# Substitutions in a minibinder against E. coli thioredoxin 2

The target is thioredoxin 2 from Escherichia coli O6:H1: MNTVCTHCQAINRIPDDRIEDAAKCGRCGHDLFDGEVINATGETLDKLLKDDLPVVIDFWAPWCGPCRNFAPIFEDVAQERSGKVRFVKVNTEAERELSSRFGIRSIPTIMIFKNGQVVDMLNGAVPKAPFDSWLNESL

The starting design is a 63-residue minibinder: DNYFLAKYFSKETQRKFYAHVMEKAKNGPLDKEKMRAAIIEFFKQNGFSPEELEVFLKDYFGE

In silico complex, binder last:
Amino acid sequence: MNTVCTHCQAINRIPDDRIEDAAKCGRCGHDLFDGEVINATGETLDKLLKDDLPVVIDFWAPWCGPCRNFAPIFEDVAQERSGKVRFVKVNTEAERELSSRFGIRSIPTIMIFKNGQVVDMLNGAVPKAPFDSWLNESL
Amino acid sequence: DNYFLAKYFSKETQRKFYAHVMEKAKNGPLDKEKMRAAIIEFFKQNGFSPEELEVFLKDYFGE
């Protein structure tokens, strides 16, 4: 399977049975599955969407109170689902072209991508248990 | 429920707030200034005090 390095965005090819191992990026040496949320820009998002893992994106803004309250939930789930799902965030204040491209109306908006295409979306911040349930149903 | 909004609003008021924001954002996401204006309008229309508005704005925008 192909996965995108969380640090340098290089595409890494990994045997499917080695995903749970502590694999490192062949370009930069960073752990490929470190449980971190990946900050994406207009320059990096298309590369990140080439990941064979599902990609979940939080569209947010620093001034948005609900976005700030949801952020730790998103981070916790990213840690729990490391190696199974990619978790990405996009700052809509910095990335207005991306907001327009994906038709973002309210924030936070969470989108699930599989094979580079949106397969589901959630408008608004939710508690962890509903968020987990939604992911389980949509992934 | 939105955990942030639950600090300030009943579930019914949260639904009204979301509908208000979505109407204002029908042509795209609100920037900071437009969101501030939408919150001020919502508070006035729903009878919140100036003190309640000030606390909410400070928390919402991290100020």

The site takes in the target's active-site stretch, W63, C64, G65 and P66, the helix carrying R68 and N69, and the loop around R105. At the start, binder K32, M35, Y60 and F61 gather around target W63, and binder D59 and Y60 form backbone hydrogen bonds to target R68. Binder F4 lies across target G65, P66 and N69, while binder M22, A25 and P29 meet target R105.

All structures and binding effects here are computed, and none is measured.

## F61R

Set against the starting design, the F61R variant is predicted to be a far weaker binder. Binder F61, in helix 4, rests against target W63, but with arginine there the binder cannot be placed reliably. The likely cost is trading an aromatic partner for a flexible, charged one.

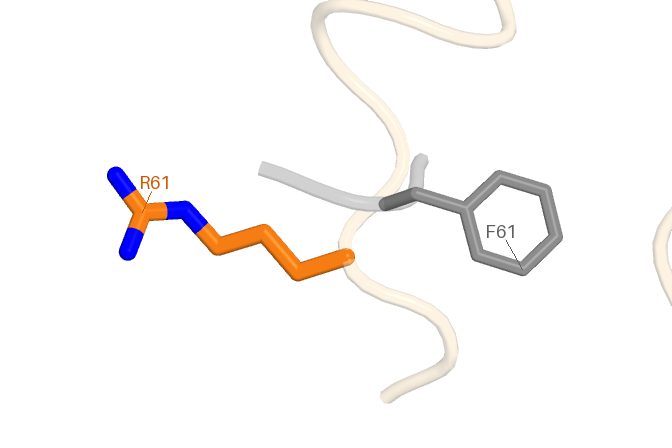
F61R, with the old binder laid onto the new pose; close-ups show the old side chain in gray, the new one in orange and any target residues in blue. In every panel, a dashed line is a polar contact in that particular model; the description keeps to bonds found in a majority of the models.

## N2L, L30Q and K32L

Should the binder carry N2L, L30Q and K32L, its predicted affinity falls sharply. Beforehand, binder N2 touches target P66, L30 grazes target W63 and R105, and K32 lies against W63. The variant has no dependable docked structure, and the loss cannot be assigned to any one substitution.

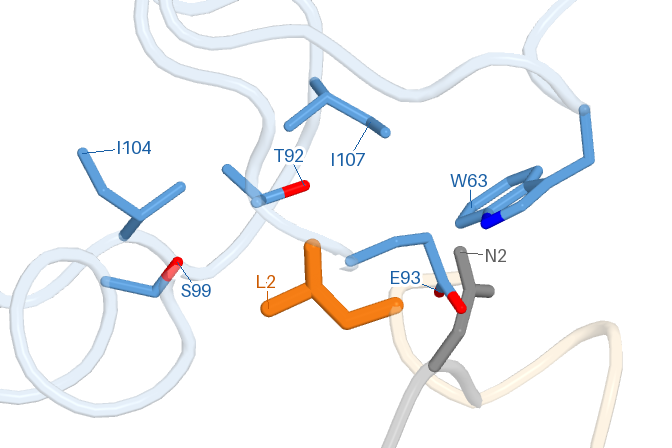
N2L, with the old binder laid onto the new pose and target W63, T92, E93, S99, I104 and I107 drawn.

## D1L, N2V and A25D

According to the prediction, D1L, N2V and A25D together make the binder much worse at holding the target. Binder L1 reaches target P72 and I73, and V2 forms a backbone hydrogen bond to target N69. However, D25 loses alanine's packing and backbone hydrogen bond with target R105, and binder K26 brings a like charge near that arginine. The disturbance around R105 may outweigh the new contacts.

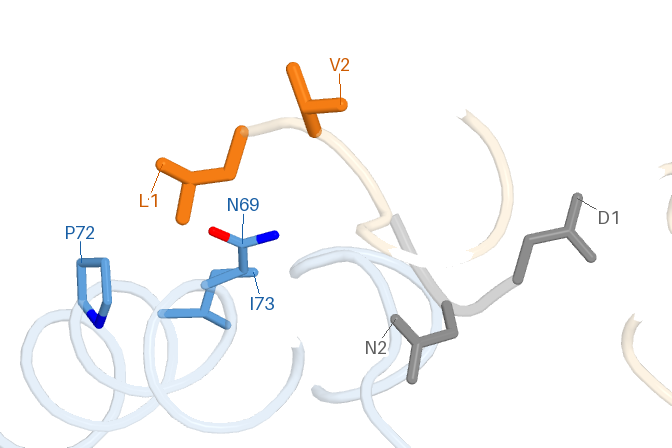
D1L and N2V near target N69, P72 and I73, with the old binder laid onto the new pose.

## M22I

With M22I, affinity is expected to stay about where it is. Both hydrophobic side chains lie against target R105 from helix 2, and the backbone hydrogen bond to it survives, which fits a conservative swap. The starting design remains the running best.

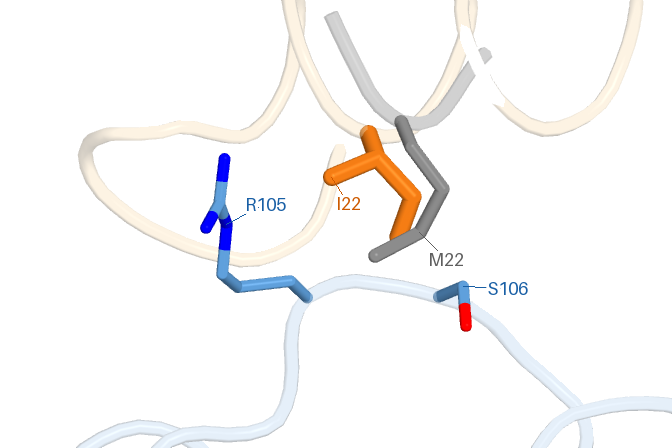
M22I beside target R105 and S106.

## M22E, K32R and E63Q

Applied together, M22E, K32R and E63Q are predicted to be detrimental to binding. Binder E22 trades packing against target R105 for a salt bridge and adds a hydrogen bond to target S106. Binder R32 still meets target W63, position 63 of the binder has no lasting contact either way, and N2 leaves target P66. These contacts do not clearly explain the decline.

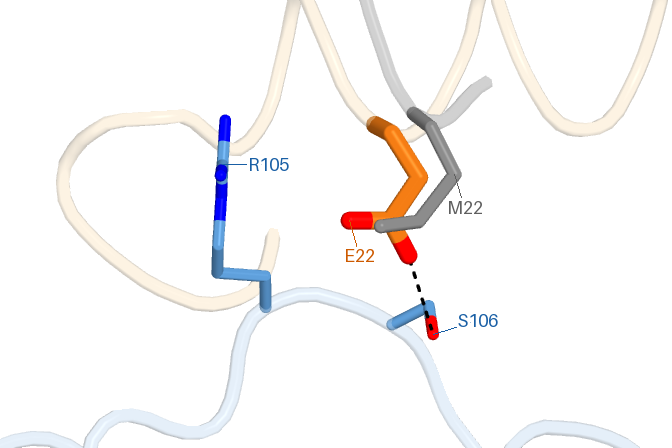
M22E beside target R105 and S106.

## Y18E

Let's talk about Y18E: it leaves predicted binding about the same. Binder Y18 only brushes target S106 and N123, and glutamate makes no persistent contact, so there is probably little to lose. The substitution is not kept.

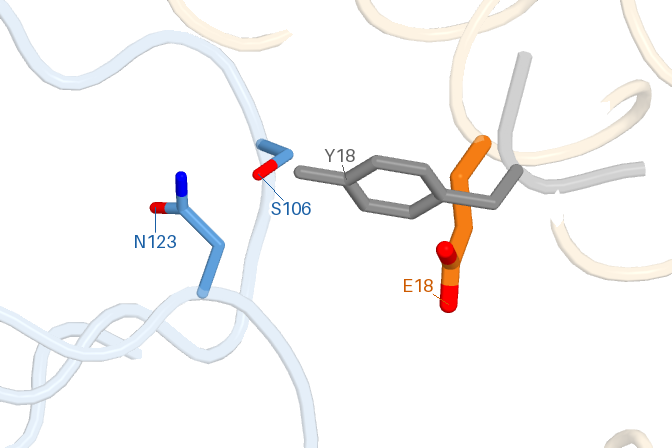
Y18E with target S106 and N123.

## F4W

The F4W variant, set against the running best, is predicted to be a stronger binder. Tryptophan in helix 1 covers the same target residues as phenylalanine, G65, P66 and N69, and its broader ring may fit the glycine and proline surface more fully. Elsewhere, binder Y18 gains a hydrogen bond to target N123, while N2 leaves target P66. This variant becomes the running best.

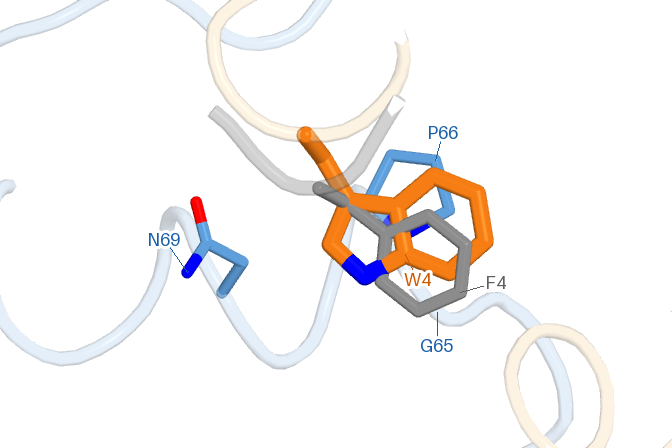
F4W against target G65, P66 and N69.

## F61G

Should the binder carry F61G, its computed affinity drops steeply. Glycine removes the ring that meets target W63, and no reliable binding arrangement emerges. It may also loosen helix 4.

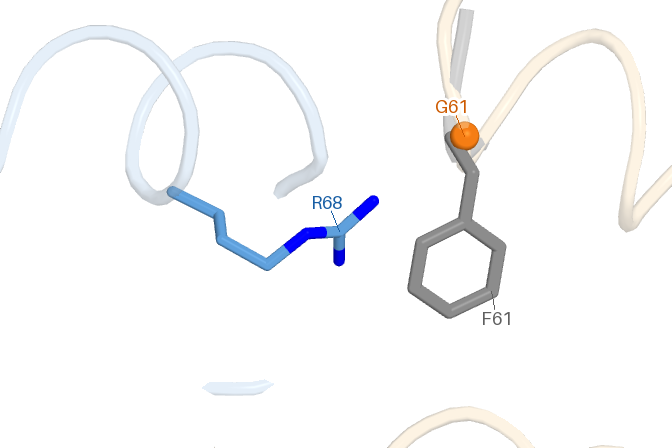
F61G and target R68, with the old binder laid onto the new pose.

## W4F, M22E and K32R

According to the prediction, W4F, M22E and K32R make the binder worse at holding the target. Binder F4 and R32 keep their predecessors' partners, and E22 adds a salt bridge to target R105. Binder Y18 loses target N123, and A25 loses its backbone hydrogen bond to R105. Giving up the tryptophan plausibly contributes, since F4W helps on its own.

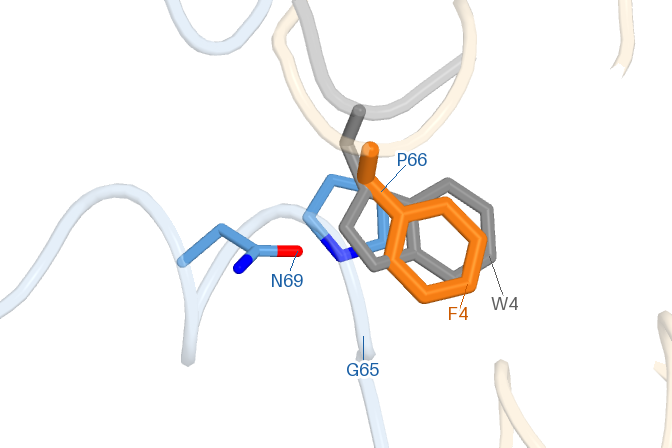
W4F against target G65, P66 and N69.

## L30D

With L30D, affinity is expected to decrease greatly. Binder L30, in a loop, only skims target W63 and R105, whereas aspartate contacts target T92 and forms a salt bridge with target R96. Meanwhile, binder Y18 loses target N123 and M22 stops packing against R105. Leucine may help hold the loop in shape, a job that a new ion pair would not replace.

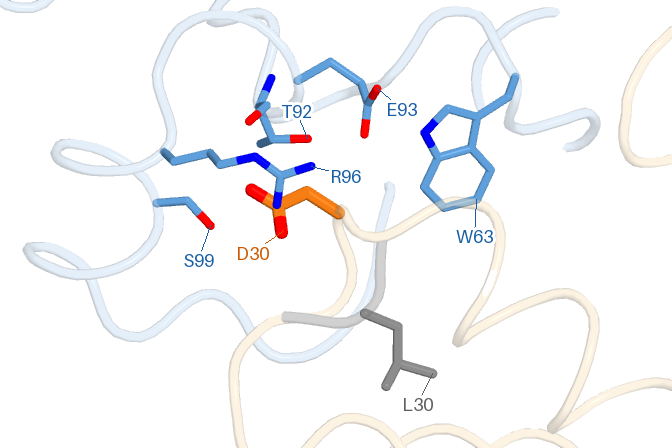
L30D with target W63, T92, E93, R96 and S99, the old binder laid onto the new pose.

## M22I alongside W4

Applied to the binder carrying W4, M22I is predicted to be slightly beneficial. Isoleucine again preserves the packing and backbone hydrogen bond with target R105, and binder P29 now gains a backbone hydrogen bond to target R96. Given its neutral showing earlier, the benefit may depend on context. M22I joins F4W in the running best.

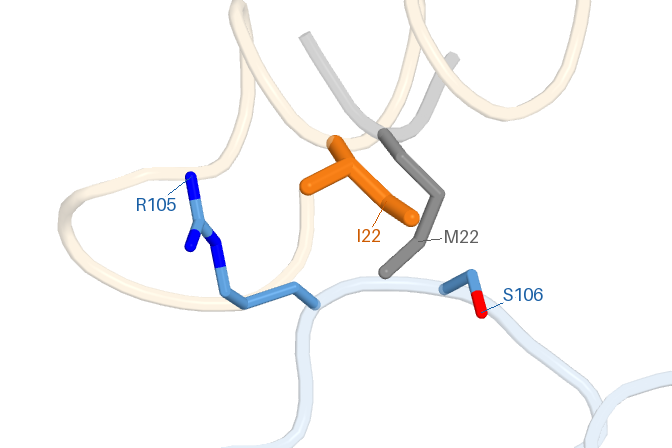
M22I with target R105 and S106.

## A6S, P29L and K32R

Take A6S, P29L and K32R: together they help predicted binding. Binder P29 touches target T92, S99 and I104. Leucine gives up S99 but adds target R105, S106 and I107, keeping the backbone hydrogen bond to target R96. Binder position 6 has no lasting contact either way, R32 stays against target W63, and I22 loses its backbone hydrogen bond to R105.

Leucine's wider nonpolar reach is an appealing explanation, but no variant isolates P29L. All three substitutions are carried forward.

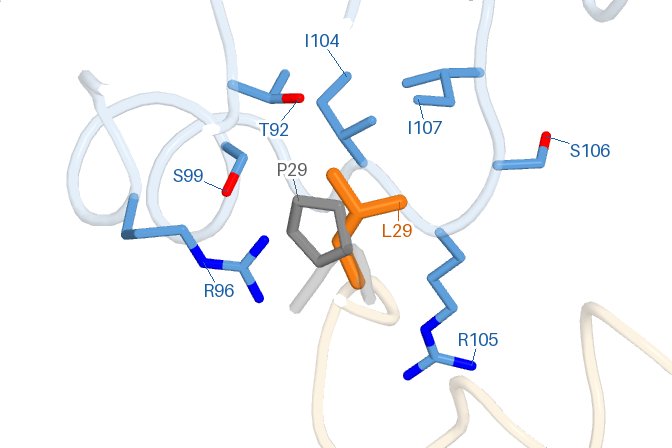
P29L among target T92, R96, S99 and I104 through I107.

## F61V

Set against the running best, the F61V variant is modelled as a far weaker binder. Valine still touches target W63, but binder W4 loses target G65, and L29 loses target T92 and I104. New contacts from the binder's N-terminus do not compensate. A small, branched side chain apparently cannot seat the binder as the ring does.

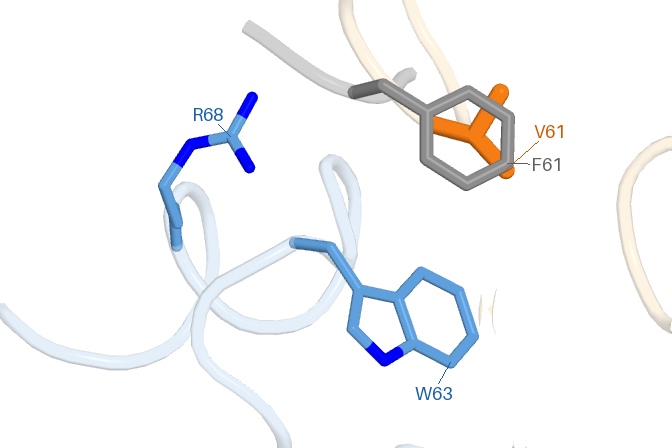
F61V with target W63 and R68.

## L29R

Should the binder carry L29R, its predicted affinity falls. Arginine gains hydrogen bonds with target T92 and the I104 backbone, plus a salt bridge with target E93. It also gives up leucine's contacts with target S106 and I107 and sits near the positive charge of target R96. Lost packing and repulsion probably outweigh the polar gains, and L29 stays.

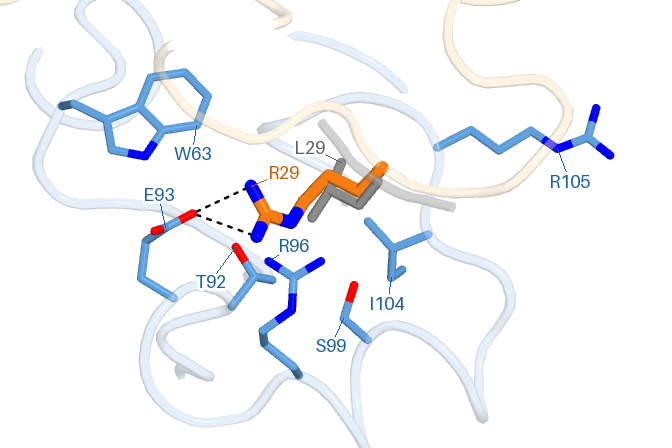
L29R among target W63, T92, E93, R96, S99, I104 and R105.

## I22E

According to the prediction, I22E makes the binder about equally good at holding the target. Glutamate still lies against target R105 and adds packing and a hydrogen bond with target S106, while binder Y18 loses target N123. These changes may cancel, so I22 stays. The result cautions against blaming E22 alone for the earlier combined losses.

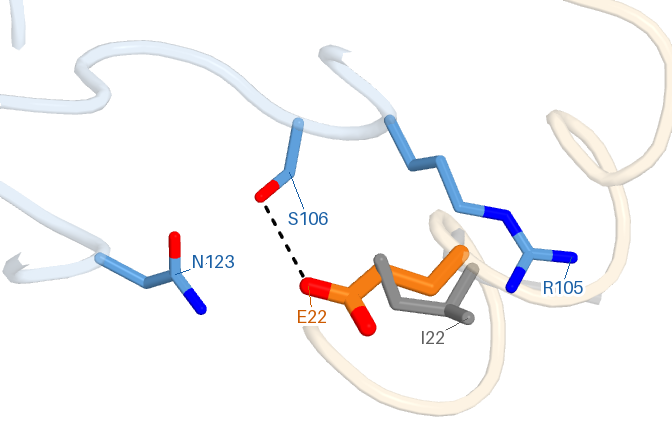
I22E with target R105, S106 and N123.

## R32E

With R32E, predicted affinity holds roughly steady. Both side chains lie against target W63 from helix 3, suggesting that their carbon stems matter more than the charge at the tip. R32 is retained.

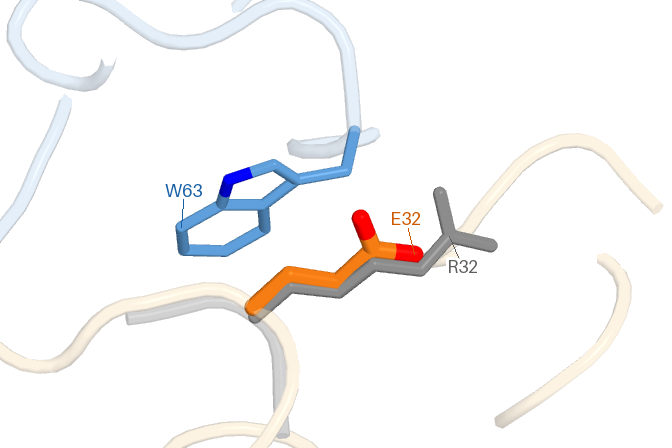
R32E beside target W63.

## The resulting design

The overall best carries F4W, A6S, M22I, P29L and K32R and is predicted to bind far better than the start, with a confidently modelled interface: DNYWLSKYFSKETQRKFYAHVIEKAKNGLLDREKMRAAIIEFFKQNGFSPEELEVFLKDYFGE

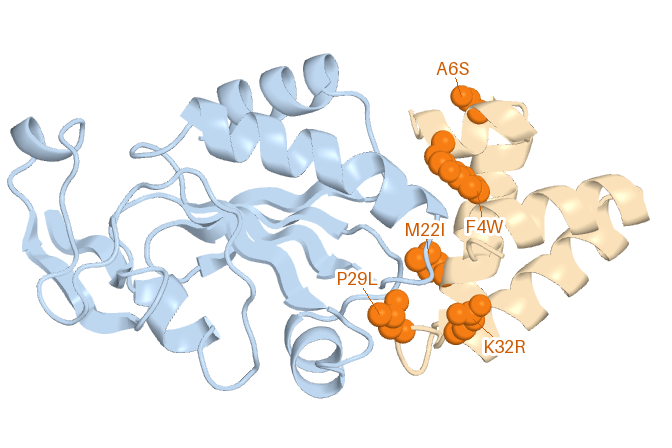
The final complex, with the target in pale blue, the binder in pale orange and side chains that differ from the start as orange spheres.

## What this target wants from a binder

The predictions favor aromatic rings around the target's active site. Binder F61 meets target W63, and arginine, glycine and valine all do far worse there. At binder position 4, tryptophan beats phenylalanine over target G65, P66 and N69. Binder Y60 spans target W63, C64 and P66, though it is never varied.

Along the target's I104 to I107 loop, the predictions favor leucine over arginine at binder position 29. Binder positions 22 and 32 are more forgiving, and each accepts glutamate while keeping its packing. Binder L30 is best kept despite its light contact, and A25 is probably worth keeping too, although it changes only alongside other substitutions.

The moves to avoid are removing the F61 ring and trading the loop leucines for charged residues. At binder positions 29 and 30 alike, a new salt bridge comes with weaker predicted binding.